# Minibinder substitutions against a Chryseobacterium nuclear transport factor 2 family protein

Target sequence: MKKIFFILIILTSCGVQSQENYLEEKKEAIQLIKKLDSLYLKKDETLNSLFANNIQCSICEIENGYDNQYIIENKKFVQNNLQEVIKLLDYKLLKNSYSTFTKQGTNFVLSYSTVNPNKKTEFEGASAIVTLKKENGNLKISSIETIP

Starting binder: MSLKELAKLAREGKKEELAKKFPLPKNKKEFDEMLEAQMKKDKDSGYDPDEFKFNFLASINSYRKLMKQ

Here is the predicted structure of the unmutated complex.
């Protein structure tokens, strides 16, 4: 009785958390990246709406001469920084690579390889990590990071 | 040192070894120069230039984070 009850509690907890796949939010995030590619090519003025009011972009320090803060206001980010990181936000990378989608607190984290996993190279590649949060009912990109 | 070795050291958090072997770029000009030099060192790797840049950027970013600790 106690052993069966203990096993059931463990399975229930693990199963519930792992079965919360956030499929609707994942689809929304992927569509956001696809829309970003299209809007960027068109130089569409609505491009700003895909990003949060403030973006954490630690990799943008190199592009800003190491004197800028990590957190960048939406308008400045799109005008000054996006062109250097847009290739990290490429739908073709996301479509063709292994990806994970998880919830961390109130945020969602989309992670994917910057290298096609079917490509045989001597290099393992980096991961792109894109954090999204809801602003006014819609998912917005709020953070961009890479790890080796 | 190859990009593969740089990325491995950065992934493994080898802060002191990185500091001895690889200076951090201080600005965008140095970053671009170091990237170009690294691509020349690894010219036979068969990497796409964008994939190479992403790996180099990721390695430098991780290394910078280690140095801020």
């Amino acid at each position: 009785m106690k052993k069966i009850f203990f096993i059931l509690i463990i399975l229930t907890s693990c199963g519930v958390q792992s079965q919360e796949n956030y499929l609707e939010e994942k689809k929304e995030a992927i569509q956001l990246i696809k829309k970003l590619d299209s809007l960027y090519l068109k130089k569409d003025e609505t491009l700003n709406s895909l990003f949060a009011n403030n973006i954490q972009c630690s990799i943008c320090e190199i592009e800003n001469g190491y004197d800028n803060q990590y957190i960048i206001e939406n308008k400045k980010f799109v005008q000054n920084n996006l062109q250097e990181v847009i290739k990290l936000l490429d739908y073709k990378l996301l479509k063709n690579s292994y990806s994970t989608f998880t919830k961390q607190g109130t945020n969602f984290v989309l992670s994917y390889s910057t290298v096609n996993p079917n490509k045989k190279t001597e290099f393992e590649g980096a991961s792109a990590i894109v954090t999204l949060k809801k602003e006014n009912g819609n998912l917005k990109i709020s953070s961009i990071e890479t790890i080796p | 040192m190859s990009l593969k070795e740089l990325a491995k050291l950065a992934r493994e958090g080898k802060k002191e070894e990185l500091a001895k072997k690889f200076p951090l770029p201080k600005n965008k000009k140095e970053f671009d120069e170091m990237l170009e030099a690294q691509m020349k060192k690894d010219k036979d790797s068969g990497y796409d230039p964008d994939e190479f840049k992403f790996n180099f950027l990721a390695s430098i970013n991780s290394y910078r984070k280690l140095m801020k600790q």

All structures and binding effects here were computed rather than measured, and may be mistaken.

## L3I + N61Y

Predicted binding was greatly reduced relative to the starting design, the first reference. Binder L3 in helix 1 had grazed target F123, and N61 in helix 4 had rested against target I59. The mutant could not be placed reliably. Tyrosine may have been too bulky beside I59, but neither substitution was tested alone.

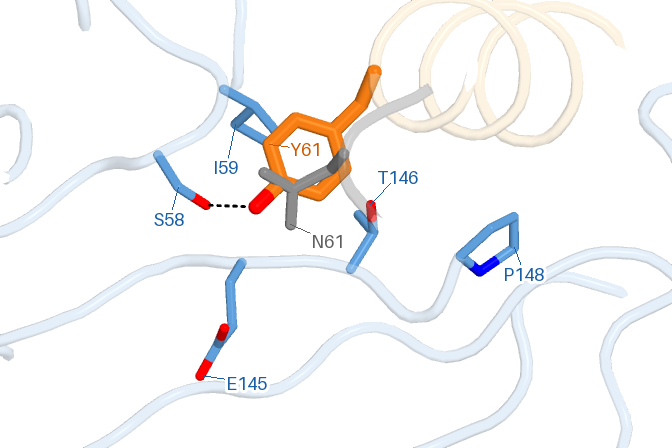
Binder N61Y near target I59, E145 and T146, with the old side chain gray, the new one orange and target residues blue. These views use one predicted model apiece and draw its polar contacts as dashes; the text counts only contacts that most of the models share.

## S62Y + R64L

Predicted binding was essentially unchanged, and the reference stayed. In helix 4, Y62 kept the serine's contact with target P148 and also reached I147. L64 remained against target Y66 but gave up the arginine's salt bridge to target E61. Added nonpolar contact may have offset the lost charge pair.

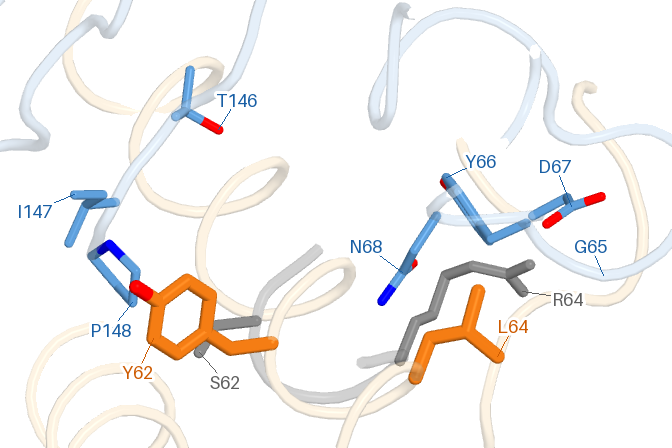
Binder S62Y + R64L near target Y66, I147 and P148.

## K28N

This mutant was expected to be a weaker binder. K28, in helix 3, had lain against target E63. Shorter, neutral asparagine may have suited that acidic neighborhood less well, though the modelled complex was too uncertain to confirm it.

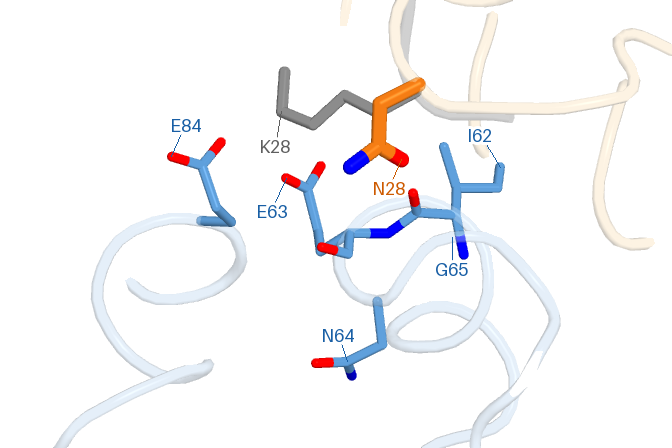
Binder K28N overlaid on the earlier pose, near target I62, E63 and E84.

## P25M + R64K

The pair sharply reduced predicted binding and left no dependable model. The backbone of binder loop residue P25 had hydrogen-bonded to target Y66, while R64 had touched Y66 and paired with target E61. Lysine preserved the charge, so losing proline's restraint on the loop was a plausible, unproven cause.

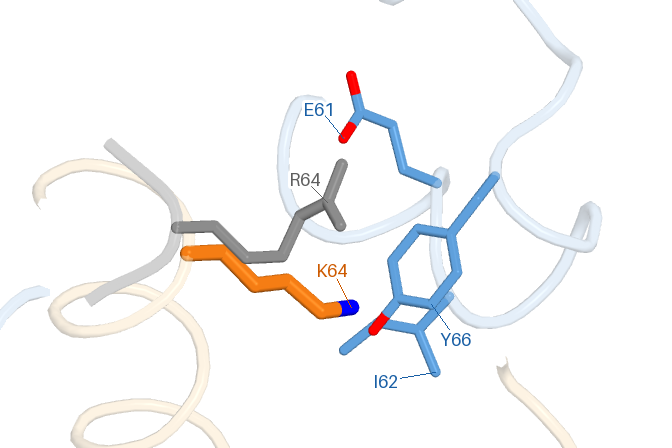
Binder R64K overlaid on the earlier pose, near target E61, I62 and Y66.

## K4Y + E51S

A weaker binder was predicted, with an uncertain placement. K4 in helix 1 had leaned on target F123, and E51 in helix 4 had touched target V115 and formed a salt bridge with K119. Serine could not supply that charge pair, although Y4 may also have contributed.

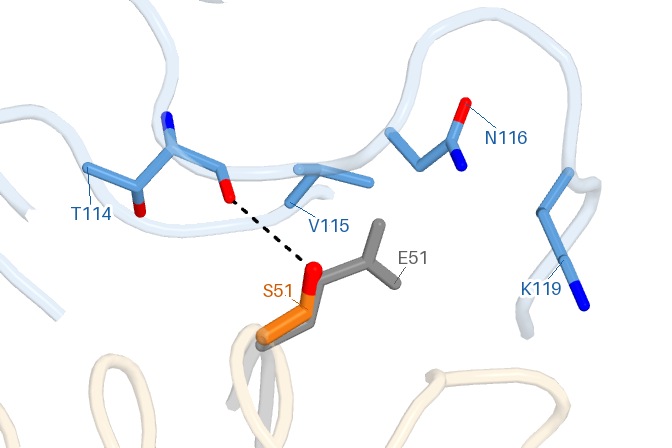
Binder E51S near target V115 and K119.

## L57Y + A58I

Predicted binding was much reduced. These helix 4 neighbors had both faced the target, L57 against I59 and A58 against T146, I147 and P148. Enlarging both may have held the helix off the surface, but no trustworthy pose emerged to show this.

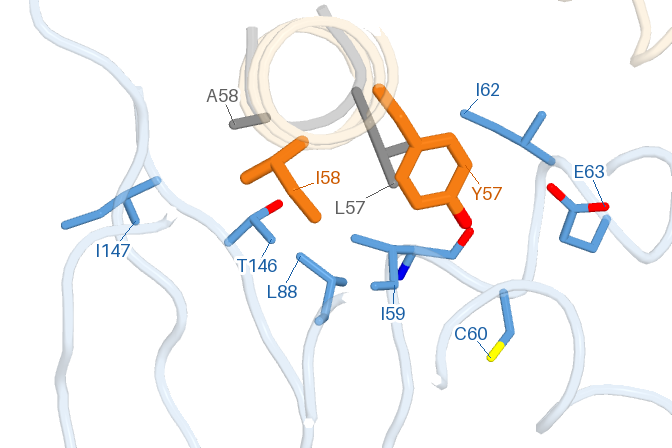
Binder L57Y + A58I overlaid on the earlier pose, near target I59, L88 and T146.

## A7P + R64Y

This mutant was expected to be a far weaker binder and had no settled position on the target. Binder A7 had touched target F123, and R64 had engaged target E61 and Y66. Proline could have disrupted helix 1, while tyrosine removed the charge that paired with E61; their effects could not be separated.

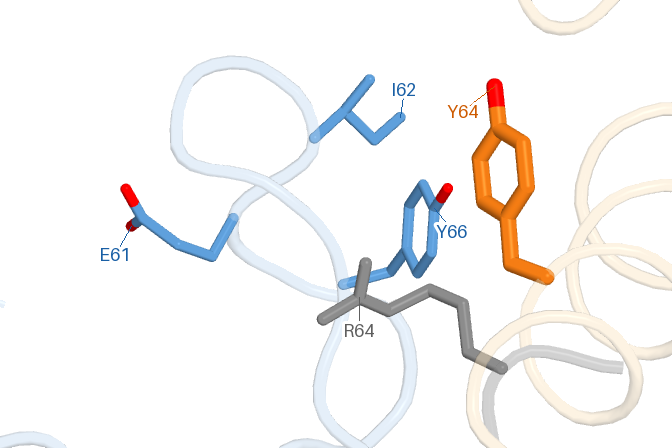
Binder R64Y near target E61, I62 and Y66.

## F54R + A58R

The two arginines greatly reduced predicted binding. In helix 4, F54 had nestled against target K87, L88 and T114, and A58 against the target's C-terminal residues. No reliable complex was obtained, probably because long, charged side chains suited neither a largely nonpolar site beside a lysine nor the space an alanine had filled.

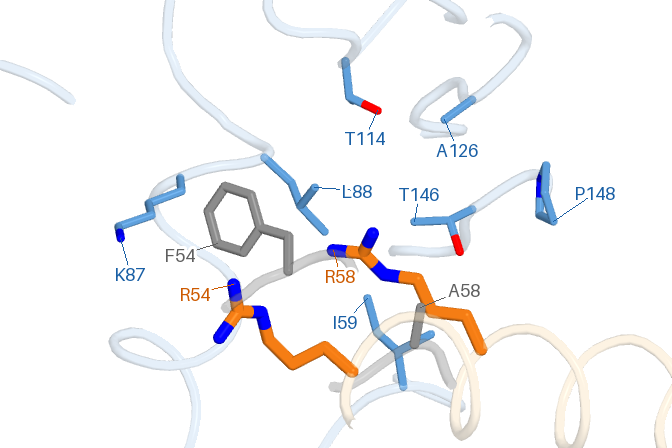
Binder F54R + A58R near target K87, L88, T114 and T146.

## Y47L + N55I

Predicted binding was improved, and this mutant became the reference. In a binder loop, L47 kept the tyrosine's contact with target F123 and added V115 and T121. In helix 4, I55 stayed against target F123 and G125 but lost the asparagine's hydrogen bond to the A126 backbone. Binder S45 also met F123. Better nonpolar enclosure of that ring may have outweighed the lost bond, with the credit belonging to the pair.

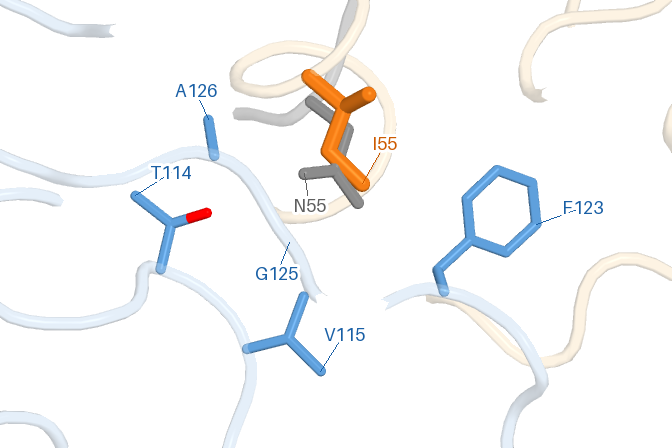
Binder N55I near target F123, G125 and A126.

## K28Y

Predicted binding was reduced, so the Y47L + N55I reference stood. There, binder K28 had touched target E61; Y28 instead met target I62 and E84 and hydrogen-bonded to the C60 backbone. In helix 1, binder R11 lost its hydrogen bond to the backbone of target P148. That loss, or removing a positive charge near glutamates, may have mattered, but the contacts gave no clear explanation.

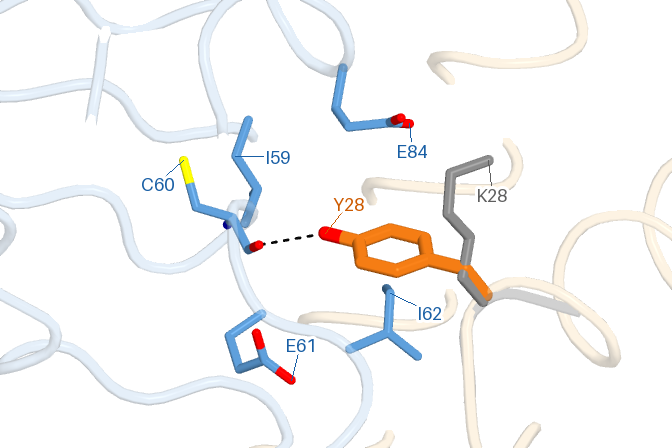
Binder K28Y near target C60, E61, I62 and E84, with the old binder overlaid on the new pose.

## F31Y + E51Y

A much weaker binder was expected, and its placement was unresolved. F31 in helix 3 had contacted target Y66, while binder E51 had lain against target V115 and paired with K119. As with E51S, a decline accompanied removal of that acidic side chain, though again a second substitution clouded the cause.

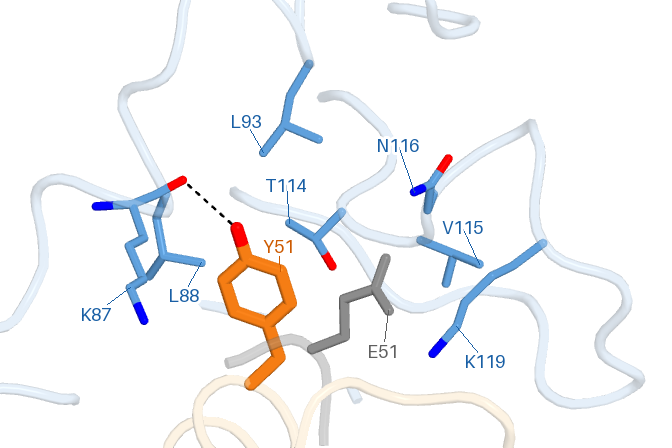
Binder E51Y near target V115 and K119.

## F31M + S62Y

This mutant was expected to be a stronger binder and replaced the reference. Flexible, nonpolar M31 touched target I62, whereas the phenylalanine had touched Y66. Binder Y62 again extended the serine's contact from target P148 to I147. Helix 1 gained contacts with target E122 and P148, while binder S45 left F123. Since S62Y had brought no net gain alongside R64L, the benefit may have depended on M31 or on the substitutions already adopted.

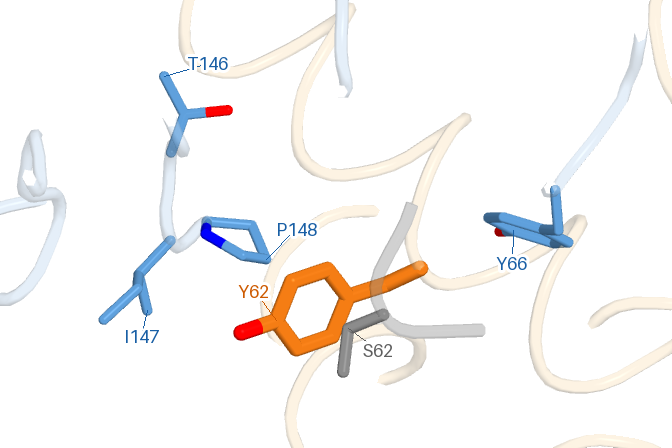
Binder S62Y near target T146, I147 and P148.

## K28Y + R64S

Predicted binding was improved, making this the new reference. Binder K28 had touched target E63 and formed a salt bridge with E84; Y28 lay against target E61 and Y66. Binder S64 kept the arginine's contact with Y66 but lost target I62 and G65. The pose shifted, bringing binder L24 against Y66 and giving P25 a backbone hydrogen bond to it.

K28Y alone had reduced predicted binding in an earlier reference. Shrinking residue 64 may have let the tyrosine settle differently, though F31M + S62Y had also been added since.

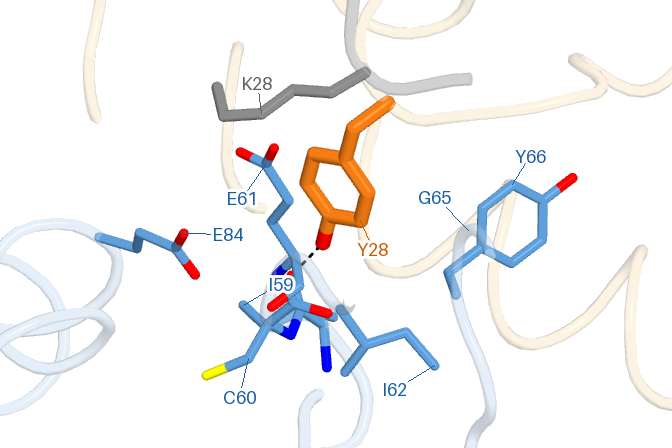
Binder K28Y near target E61, Y66 and E84.

## S64L

This single substitution was expected to give a stronger binder and was carried forward. Serine had touched only target Y66, whereas leucine also reached S58, I59 and I62 and made a backbone hydrogen bond to Y70. Binder Y28 gained contacts with target E63 and N81, while Y62 lost I147. Leucine probably filled a nonpolar patch that serine had left open. In the earlier S62Y + R64L mutant it had touched only Y66, suggesting that the fit depended on the surrounding pose.

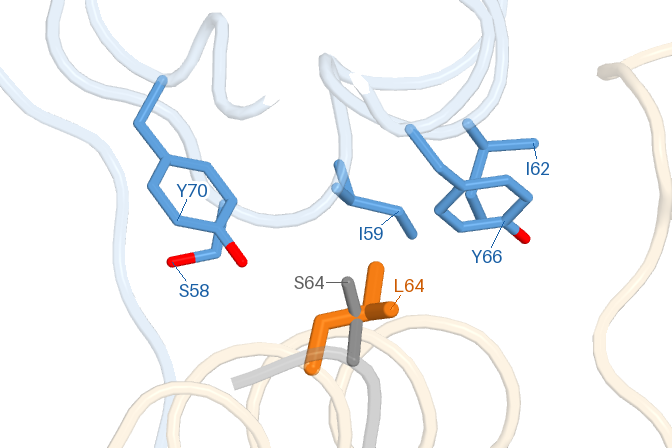
Binder S64L near target I59, I62, Y66 and Y70, with the old binder overlaid on the new pose.

## A58E

Predicted binding was drastically reduced, and the complex became uncertain. Binder A58 had sat against target T146, hydrogen-bonding to it through the backbone. Such a close approach probably left little room for glutamate. This isolated result agreed with the declines in the pairs containing A58I and A58R, pointing to size as a shared problem.

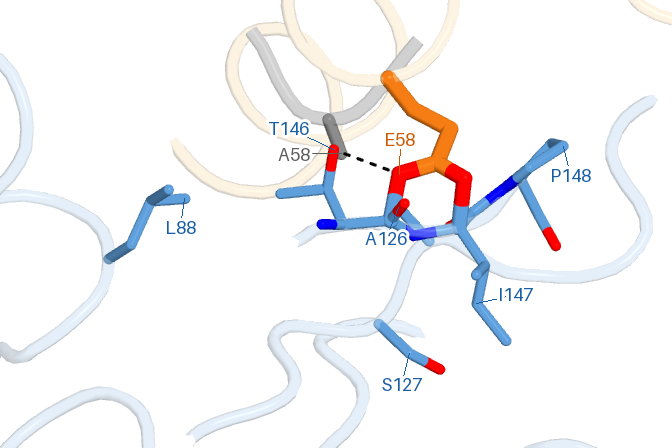
Binder A58E near target T146, I147 and P148.

## D48Y + F54V

The mutant was expected to bind far more weakly and yielded no credible pose. Binder loop residue D48 had only brushed target K119, but F54 had occupied a pocket formed by target L88, L93, Y112, T114 and A126 to A128. Valine probably could not fill it, although an effect of D48Y was not excluded.

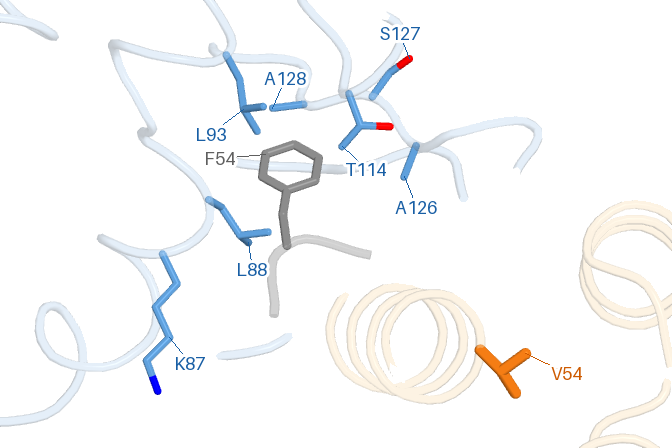
Binder F54V overlaid on the earlier pose, near target L88, L93, T114 and A128.

## The resulting design and the target's preferences

The best design was the S64L mutant, which differed from the start by K28Y + F31M + Y47L + N55I + S62Y + R64L. It was expected to be a far stronger binder than the start, and its interface was modelled with confidence.

Final binder: MSLKELAKLAREGKKEELAKKFPLPKNYKEMDEMLEAQMKKDKDSGLDPDEFKFIFLASINYYLKLMKQ

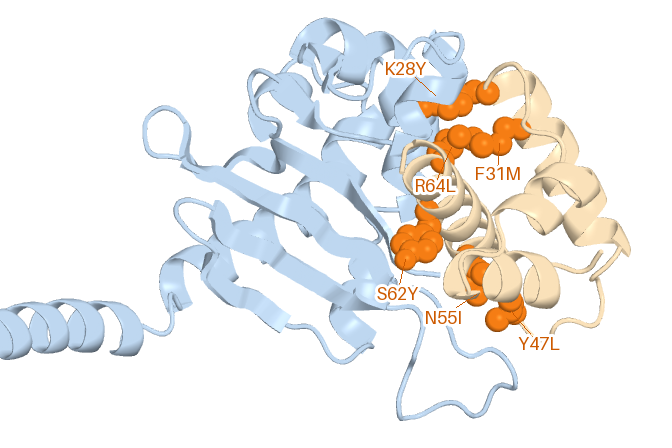
The final complex, with the target pale blue, the binder pale orange and the substituted side chains as orange spheres.

The predictions favored an interface centered on binder helix 4, with a large nonpolar ring at 54 in the target's L88 pocket and a small residue at 58 against target T146. Alongside these, binder L57 and N61 covered target I59, and E51 paired with target K119; all three were changed only in pairs, each with reduced predicted binding.

On one flank, the predictions favored aliphatic residues at binder positions 47 and 55 around target F123, with Y62 resting on target P148. On the other, they favored leucine at 64 against target I59, I62 and Y66, accompanied by binder M31, Y28 and the retained P25. Tyrosine at 28 was favorable only in the later setting, once R64 was replaced.

The clearest thing to avoid was a larger or charged side chain at binder position 58. Paired substitutions also cautioned against shrinking or charging F54, removing the charge at 51, adding bulk at 57 or 61, replacing P25, and putting proline into helix 1.